Designing a minibinder for a Streptomyces endonuclease VII domain protein

The starting design is a 71-residue minibinder that lays two helices against an endonuclease VII domain-containing protein from an unclassified Streptomyces. Every structure and binding effect described here comes from computation, not measurement.

Target sequence: MQEALTPELDRRCGNPECNAALGQDTRQKYCKPKCRDRATYLRRGGKEFVYARSIENLYGVSVDEYTARMQAQGGRCAVCRDEPEEGKRLHVDHNHASGAVRDLLCRWCNYALGNAKDSPSRLRAMADYLERHQR

Starting binder: MIDLEKEIFKIMDKSGVYFTDDEGIELYLIGMNAELIIEHRNLSEKEKEKLVKKALKKVKKLIKEIKKKKQ

Backbone model:
Amino acid sequence: MQEALTPELDRRCGNPECNAALGQDTRQKYCKPKCRDRATYLRRGGKEFVYARSIENLYGVSVDEYTARMQAQGGRCAVCRDEPEEGKRLHVDHNHASGAVRDLLCRWCNYALGNAKDSPSRLRAMADYLERHQR
Amino acid sequence: MIDLEKEIFKIMDKSGVYFTDDEGIELYLIGMNAELIIEHRNLSEKEKEKLVKKALKKVKKLIKEIKKKKQ
């Protein structure tokens, strides 16, 4: 029978990645300070939350706007329609001259636009070049 | 490439500081900003290393400021 003064003998660290048993101090929610920090991070959404906040800080795109664009694009690159590589995120593309936000791209399409200096004529010339060298 | 999330976690742990939720998020944000710049720009390995070092320096500076504030 569980003792009345220790109903929390089966208490576990609040870090879902740890799950270590806690001691007798019922004020203790985490086995280590690092587990509190980790649990807080995960509770706020982890890397996805920080990524969205970082996009907001760097590009002025709200979390809601980013989410809406992701949903509108079905989670796929706006140019090539591929899903991003496992563990990777779509990048927020910008007009390099004006700074205006465009759509979400995979890193390959994002790099391709940057390397082509956002020039449609350069991109068309590159496409024409490849077509001339088809077999 | 160094995992900035894991490195920042290590620095926070070694500091012994009790961080609020917002303080912790701010620290991780410094790392994510650097990672996004590295992902969005076609940078040399030397340029990537410089951004990583700069981000970690910012994290250490902010932790010192937080620690001083809580004394």

On the binder's first helix, E5, F9 and D13 face target K34, R38, Y41 and K47. Binder Y18, in the loop that follows, touches target R36. The second helix begins with D21 and D22, paired with target R36 and R44, then sets I25, Y28, L29, M32 and L36 against the target surface from Y41 to L58. At its far end, binder H40 meets target Y59 and H91.

All substitutions are in the binder. Each variant is compared with the baseline, the best design up to that point.

Problem: What does D21H+L36S+H40N, spread along the second helix, do?

Solution: The modelled interaction gets weaker. No reliable pose emerges, so only the old contacts offer clues. D21 paired with target R36, L36 lay against target Y51, S54, I55 and L58, and H40 hydrogen-bonded to target Y59 and H91. Any of these could matter.

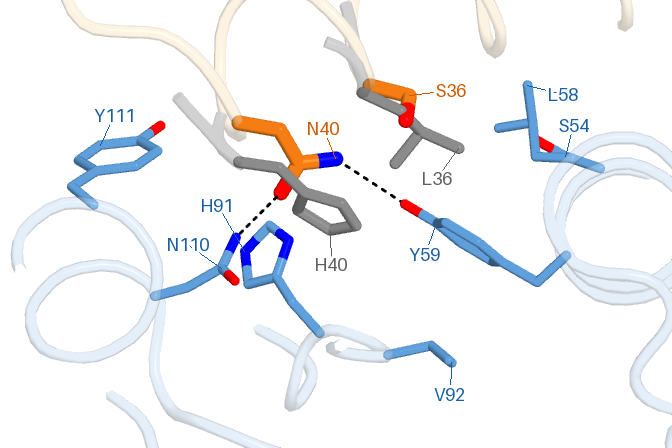
H40N and L36S near target L58, Y59 and H91, with old side chains gray, new ones orange and target residues blue. The close-ups each come from a single predicted structure, whose polar contacts are dashed; some don't hold up in repeat predictions, and the text doesn't count them.

Problem: How does D21S+R41H, at opposite ends of the second helix, fare?

Solution: It is a better predicted binder and becomes the baseline. S21 trades the salt bridge to target R36 for a hydrogen bond to target R44, still touching target T40. Position 41 only grazes target Y111 before and after. The contacts point toward the serine, but neither substitution is tested alone.

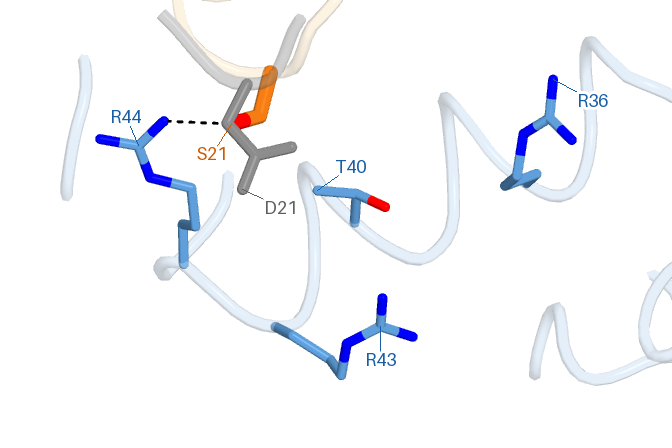
D21S beside target R36, T40 and R44.

Problem: What follows from E5A+M32Y+N33F, which alters both helices?

Solution: It is predicted to impair binding severely, and its placement is uncertain. Alanine cannot make E5's salt bridge to target R38, nor phenylalanine N33's hydrogen bond to target S54. A rigid tyrosine may also fit poorly where flexible M32 lay among target K47, V50, Y51 and S54.

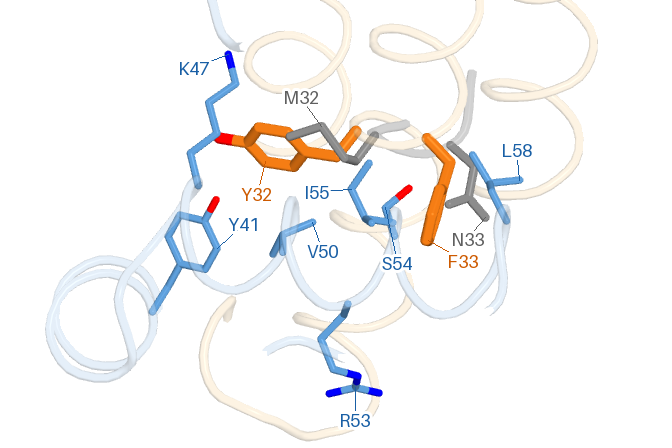
M32Y and N33F, laid onto the earlier design's pose, near target V50, S54 and L58.

Problem: Where does D13F+L29Q+N42L, touching both helices and the loop beyond them, leave the design?

Solution: The result is a poorer predicted binder. F13 still touches target K34 but cannot form the salt bridge. Q29 gains a hydrogen bond to target R53 and loses contact with target V50, while L42 spreads from target Y111 to G114 and N115. The lost charge pair and hydrophobic packing may outweigh these gains.

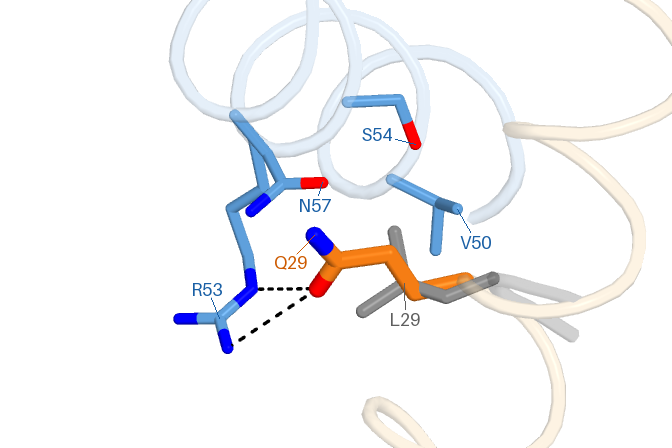
L29Q with target V50, R53 and S54.

Problem: What does E5L do by itself in the first helix?

Solution: Predicted binding weakens. Glutamate made a salt bridge to target R38 and a hydrogen bond to target Y41, whereas leucine keeps only the contact with target K47. This isolated change suggests that the carboxylate matters here.

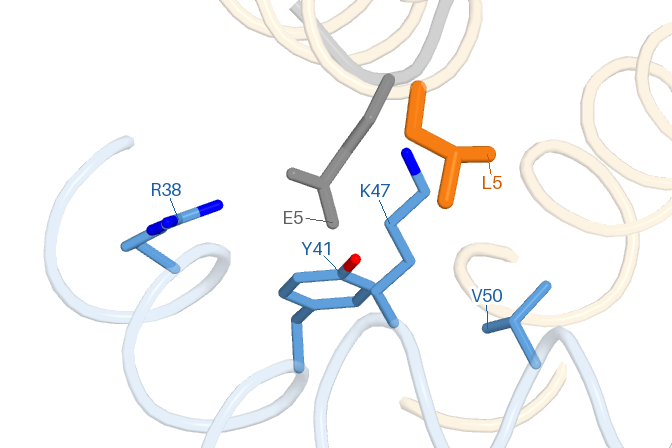
E5L among target R38, Y41 and K47.

Problem: How does the second helix respond to E26H+L29H+L36N?

Solution: The modelled interaction gets much weaker, with no dependable pose. E26 had paired with target R53, and both leucines had covered hydrophobic target side chains, including V50, I55 and L58. Making that face polar probably removes much of its packing.

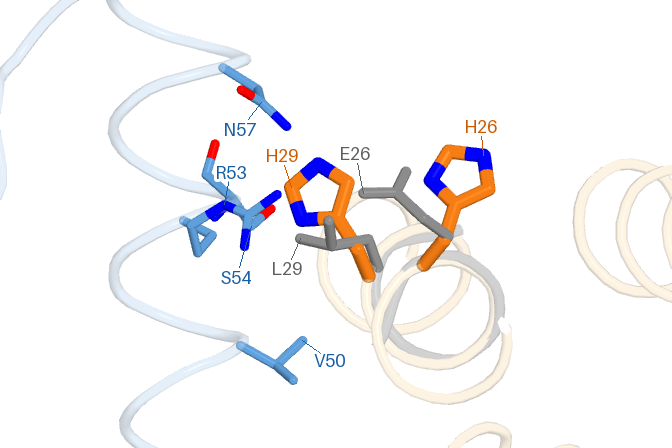
L29H and E26H, overlaid on the earlier design's pose, near target V50, R53 and S54.

Problem: What is the effect of Y18H, in the loop between the helices?

Solution: It is predicted to improve binding and is carried forward. Tyrosine rested against target R36 and D37. Histidine touches target P33 and hydrogen-bonds to target R36, while the backbone of binder F19 gains a hydrogen bond to target D37. The smaller ring may let the loop settle more favorably.

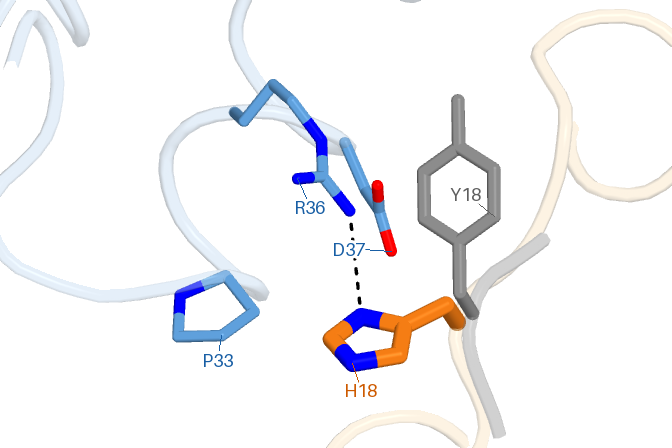
Y18H beside target P33, R36 and D37.

Problem: What comes of G24I+N33D+L36I, all in the second helix?

Solution: The modelled interaction gets stronger, and all three substitutions join the baseline. Glycine had no lasting contact, whereas I24 lies against target D37, T40 and Y41. D33 keeps the hydrogen bond to target S54, adds a backbone one and leaves target L58. I36 retains leucine's partners and also reaches target Y59.

Elsewhere, the binder S21 backbone gains a bond to target R44, while the recent F19 bond and the salt bridge from binder D3 to target K47 disappear. Fuller hydrophobic packing plausibly helps, though the credit cannot be divided.

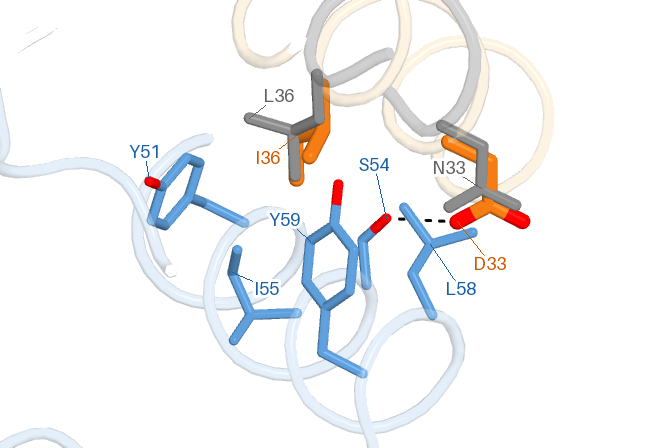
L36I and N33D against target S54, I55, L58 and Y59.

Problem: Does D13E+I37V, with one substitution in each helix, change anything?

Solution: Predicted binding stays about level, so the baseline stands. The longer E13 forms a salt bridge with target K34, and V37 touches target L58 as isoleucine did. An exposed charge pair competes with water, which may limit its value.

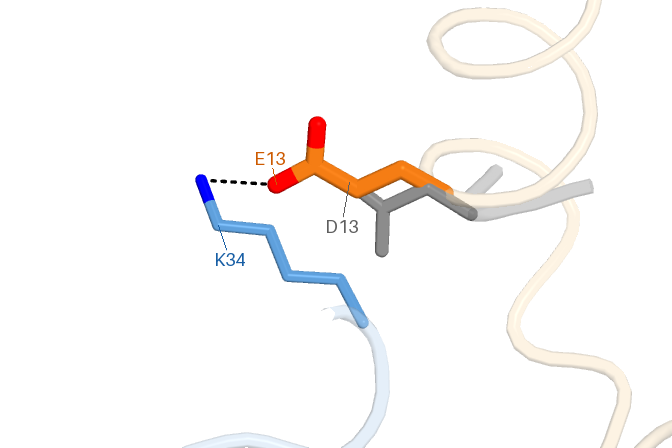
D13E next to target K34.

Problem: What happens with I25D+H40I in the second helix?

Solution: This is a far poorer predicted binder. D25 stays against target R44 and F49 and adds a salt bridge to that arginine, but binder S21 loses its hydrogen bonds to it. I40 still touches target Y59 and H91, yet lacks histidine's packing and backbone-directed hydrogen bond at target V92. The new salt bridge seems not to repay these losses.

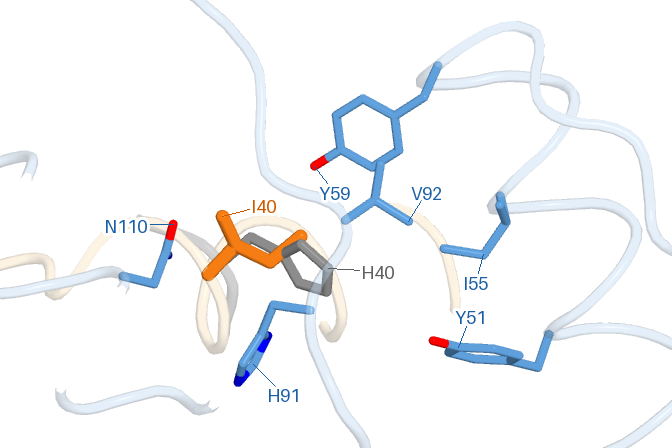
H40I with target Y59, H91 and V92.

Problem: How does Y28L+N42I, in the second helix and the following loop, compare?

Solution: The modelled interaction is essentially unchanged, and the variant is set aside. L28 covers target Y41 and V50 as tyrosine did, suggesting that an aromatic ring is optional. I42 touches target Y111 and N115, without asparagine's hydrogen bond to the latter.

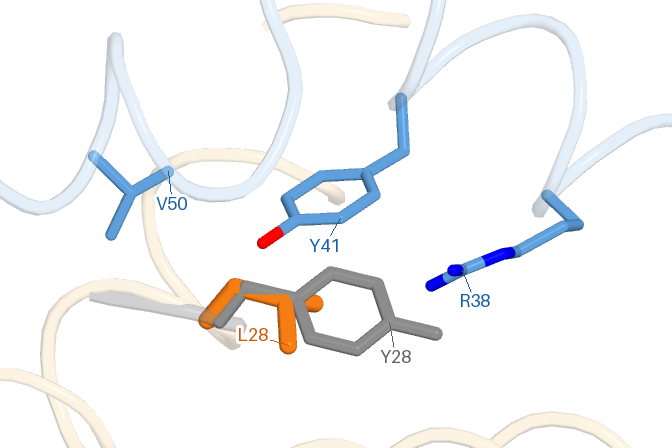
Y28L against target Y41 and V50.

Problem: What does S21L+L29N+E39N do to the second helix?

Solution: Predicted binding falls sharply. L21 touches target T40 and R44 but loses serine's hydrogen bonds, and binder D22 loses its salt bridge to target R44. N29 replaces packing on target V50, R53 and S54 with hydrogen bonds to the V50 backbone and S54. N39 preserves the backbone bond to target Y111, so the other two substitutions look the likelier causes.

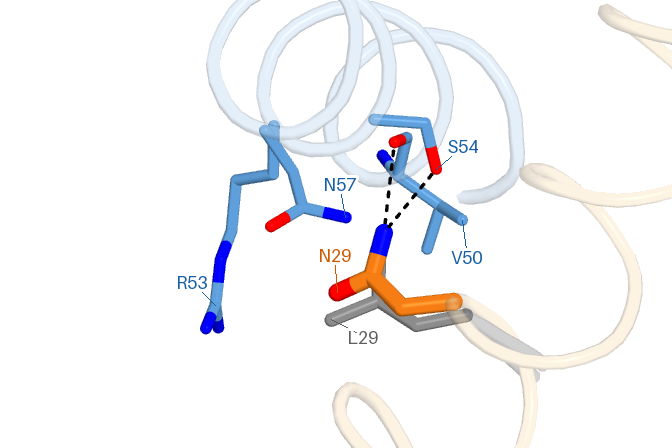
L29N near target V50, R53 and S54.

Problem: What about S21L alone?

Solution: It is predicted to impair binding, though less than the triple substitution. Leucine lies against target T40 and Y41, the position's hydrogen bonds to target R44 vanish, and binder F9 and H18 lose packing. A small polar residue seems to suit this spot, and the larger drop before probably involved L29N or E39N too.

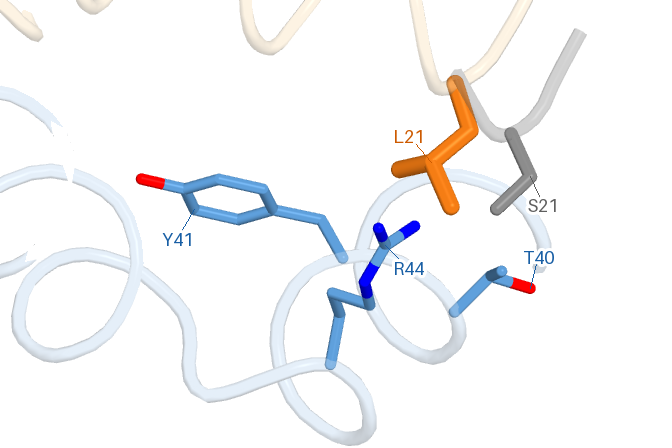
S21L among target T40, Y41 and R44.

Problem: How does F9Y+M32A+E39K, spanning both helices, perform?

Solution: The modelled interaction weakens. Y9 keeps phenylalanine's contacts with target K34 and R38, and K39 shifts its backbone hydrogen bond from target Y111 to H91. A32 touches target V50 and Y51 but no longer K47 or S54, and binder Y28 and I36 also lose some packing. Alanine may leave the middle of the interface underfilled.

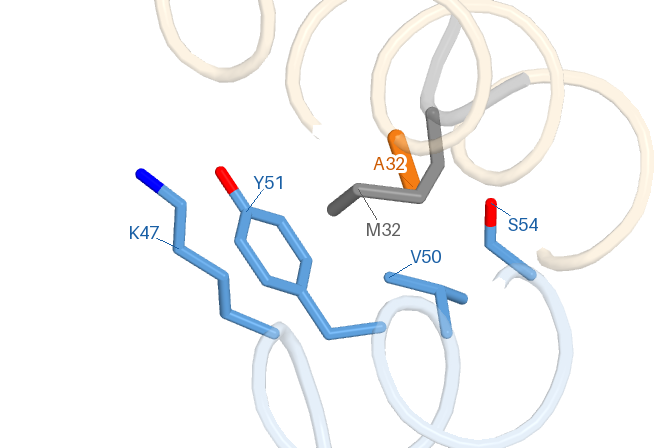
M32A with target K47, V50, Y51 and S54.

Problem: What does H18K do in the connecting loop?

Solution: Predicted binding hardly moves, and histidine stays. Lysine still lies against target R36 but drops the hydrogen bond, so that bond alone probably does not explain histidine's earlier advantage over tyrosine.

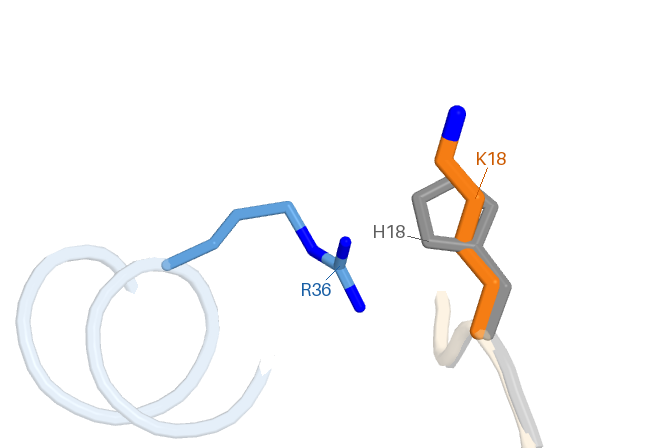
H18K beside target R36.

Problem: What results from I24Y+H40T in the second helix?

Solution: The variant is a much poorer predicted binder. Y24 keeps target Y41 but exchanges target D37 and T40 for R38, and binder E5, F9 and H18 lose packing, perhaps displaced by the ring. T40 in the binder touches only target H91, giving up histidine's contacts with target Y59, V92 and N110.

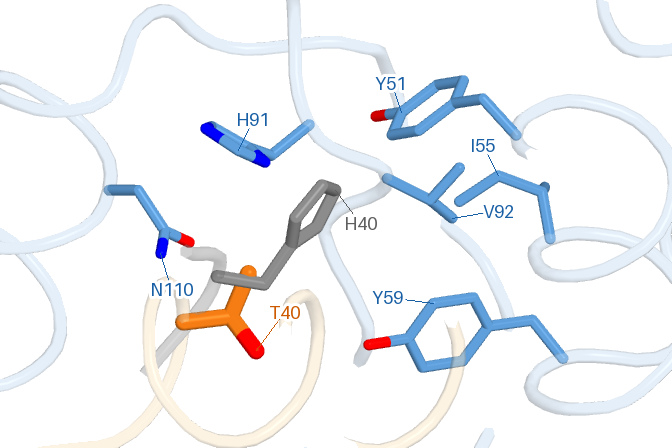
H40T near target Y59, H91, V92 and N110.

Problem: How does F9L+I24Q+E35I, across both helices, turn out?

Solution: It is predicted to impair binding. L9 lets go of target K34 and R38, and Q24 holds only target Y41. Position 35 has little contact either way. Binder E5 also moves from target R38 and Y41 to K47, suggesting that the first helix has lost its seating.

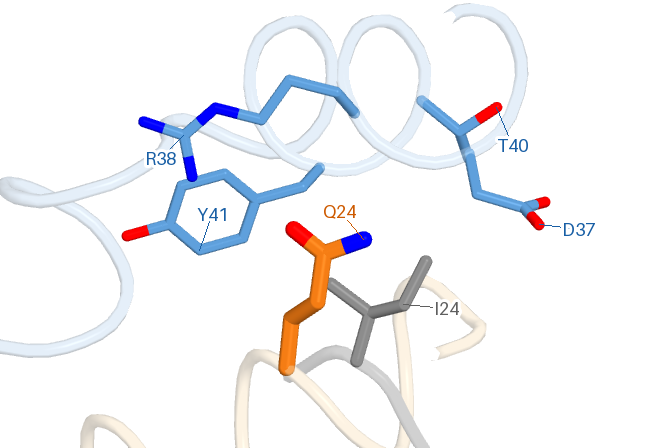
I24Q with target D37, T40 and Y41.

The best design overall carries Y18H+D21S+G24I+N33D+L36I+R41H. It is a far better predicted binder than the start, with a confidently modelled interface.

Final binder: MIDLEKEIFKIMDKSGVHFTSDEIIELYLIGMDAEIIIEHHNLSEKEKEKLVKKALKKVKKLIKEIKKKKQ

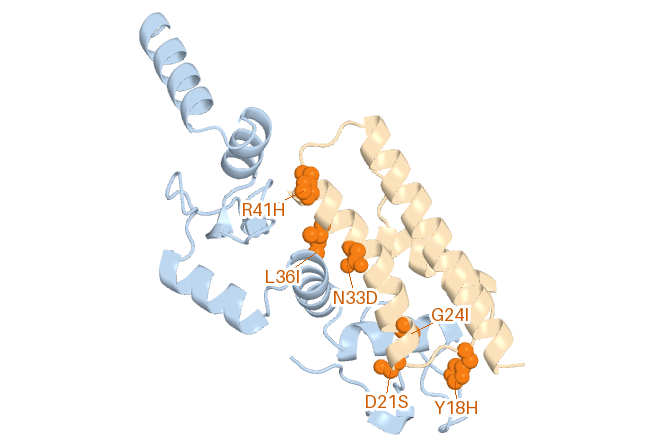
The final complex, with the target pale blue, the binder pale orange and side chains that differ from the start as orange spheres.

For this target, the predictions favor a hydrophobic helix face, formed by binder I24, I25, Y28, L29, M32 and I36, over the target surface from Y41 to Y59. Leucine appears acceptable at 28. Variants with polar residues at 24, 25, 29 or 36, or with alanine or tyrosine at 32, all fare worse, although each carries other substitutions.

Around that face, the predictions favor glutamate at binder position 5 for target R38 and Y41, an aromatic ring at 9, histidine or lysine at 18, and serine at 21 for target R44. The best design also holds target S54 with D33 and target Y59, H91 and V92 with H40, and every variant replacing that histidine is a poorer predicted binder. Avoid leucine at 5 or 21, and be wary of trading hydrophobic packing for an extra hydrogen bond.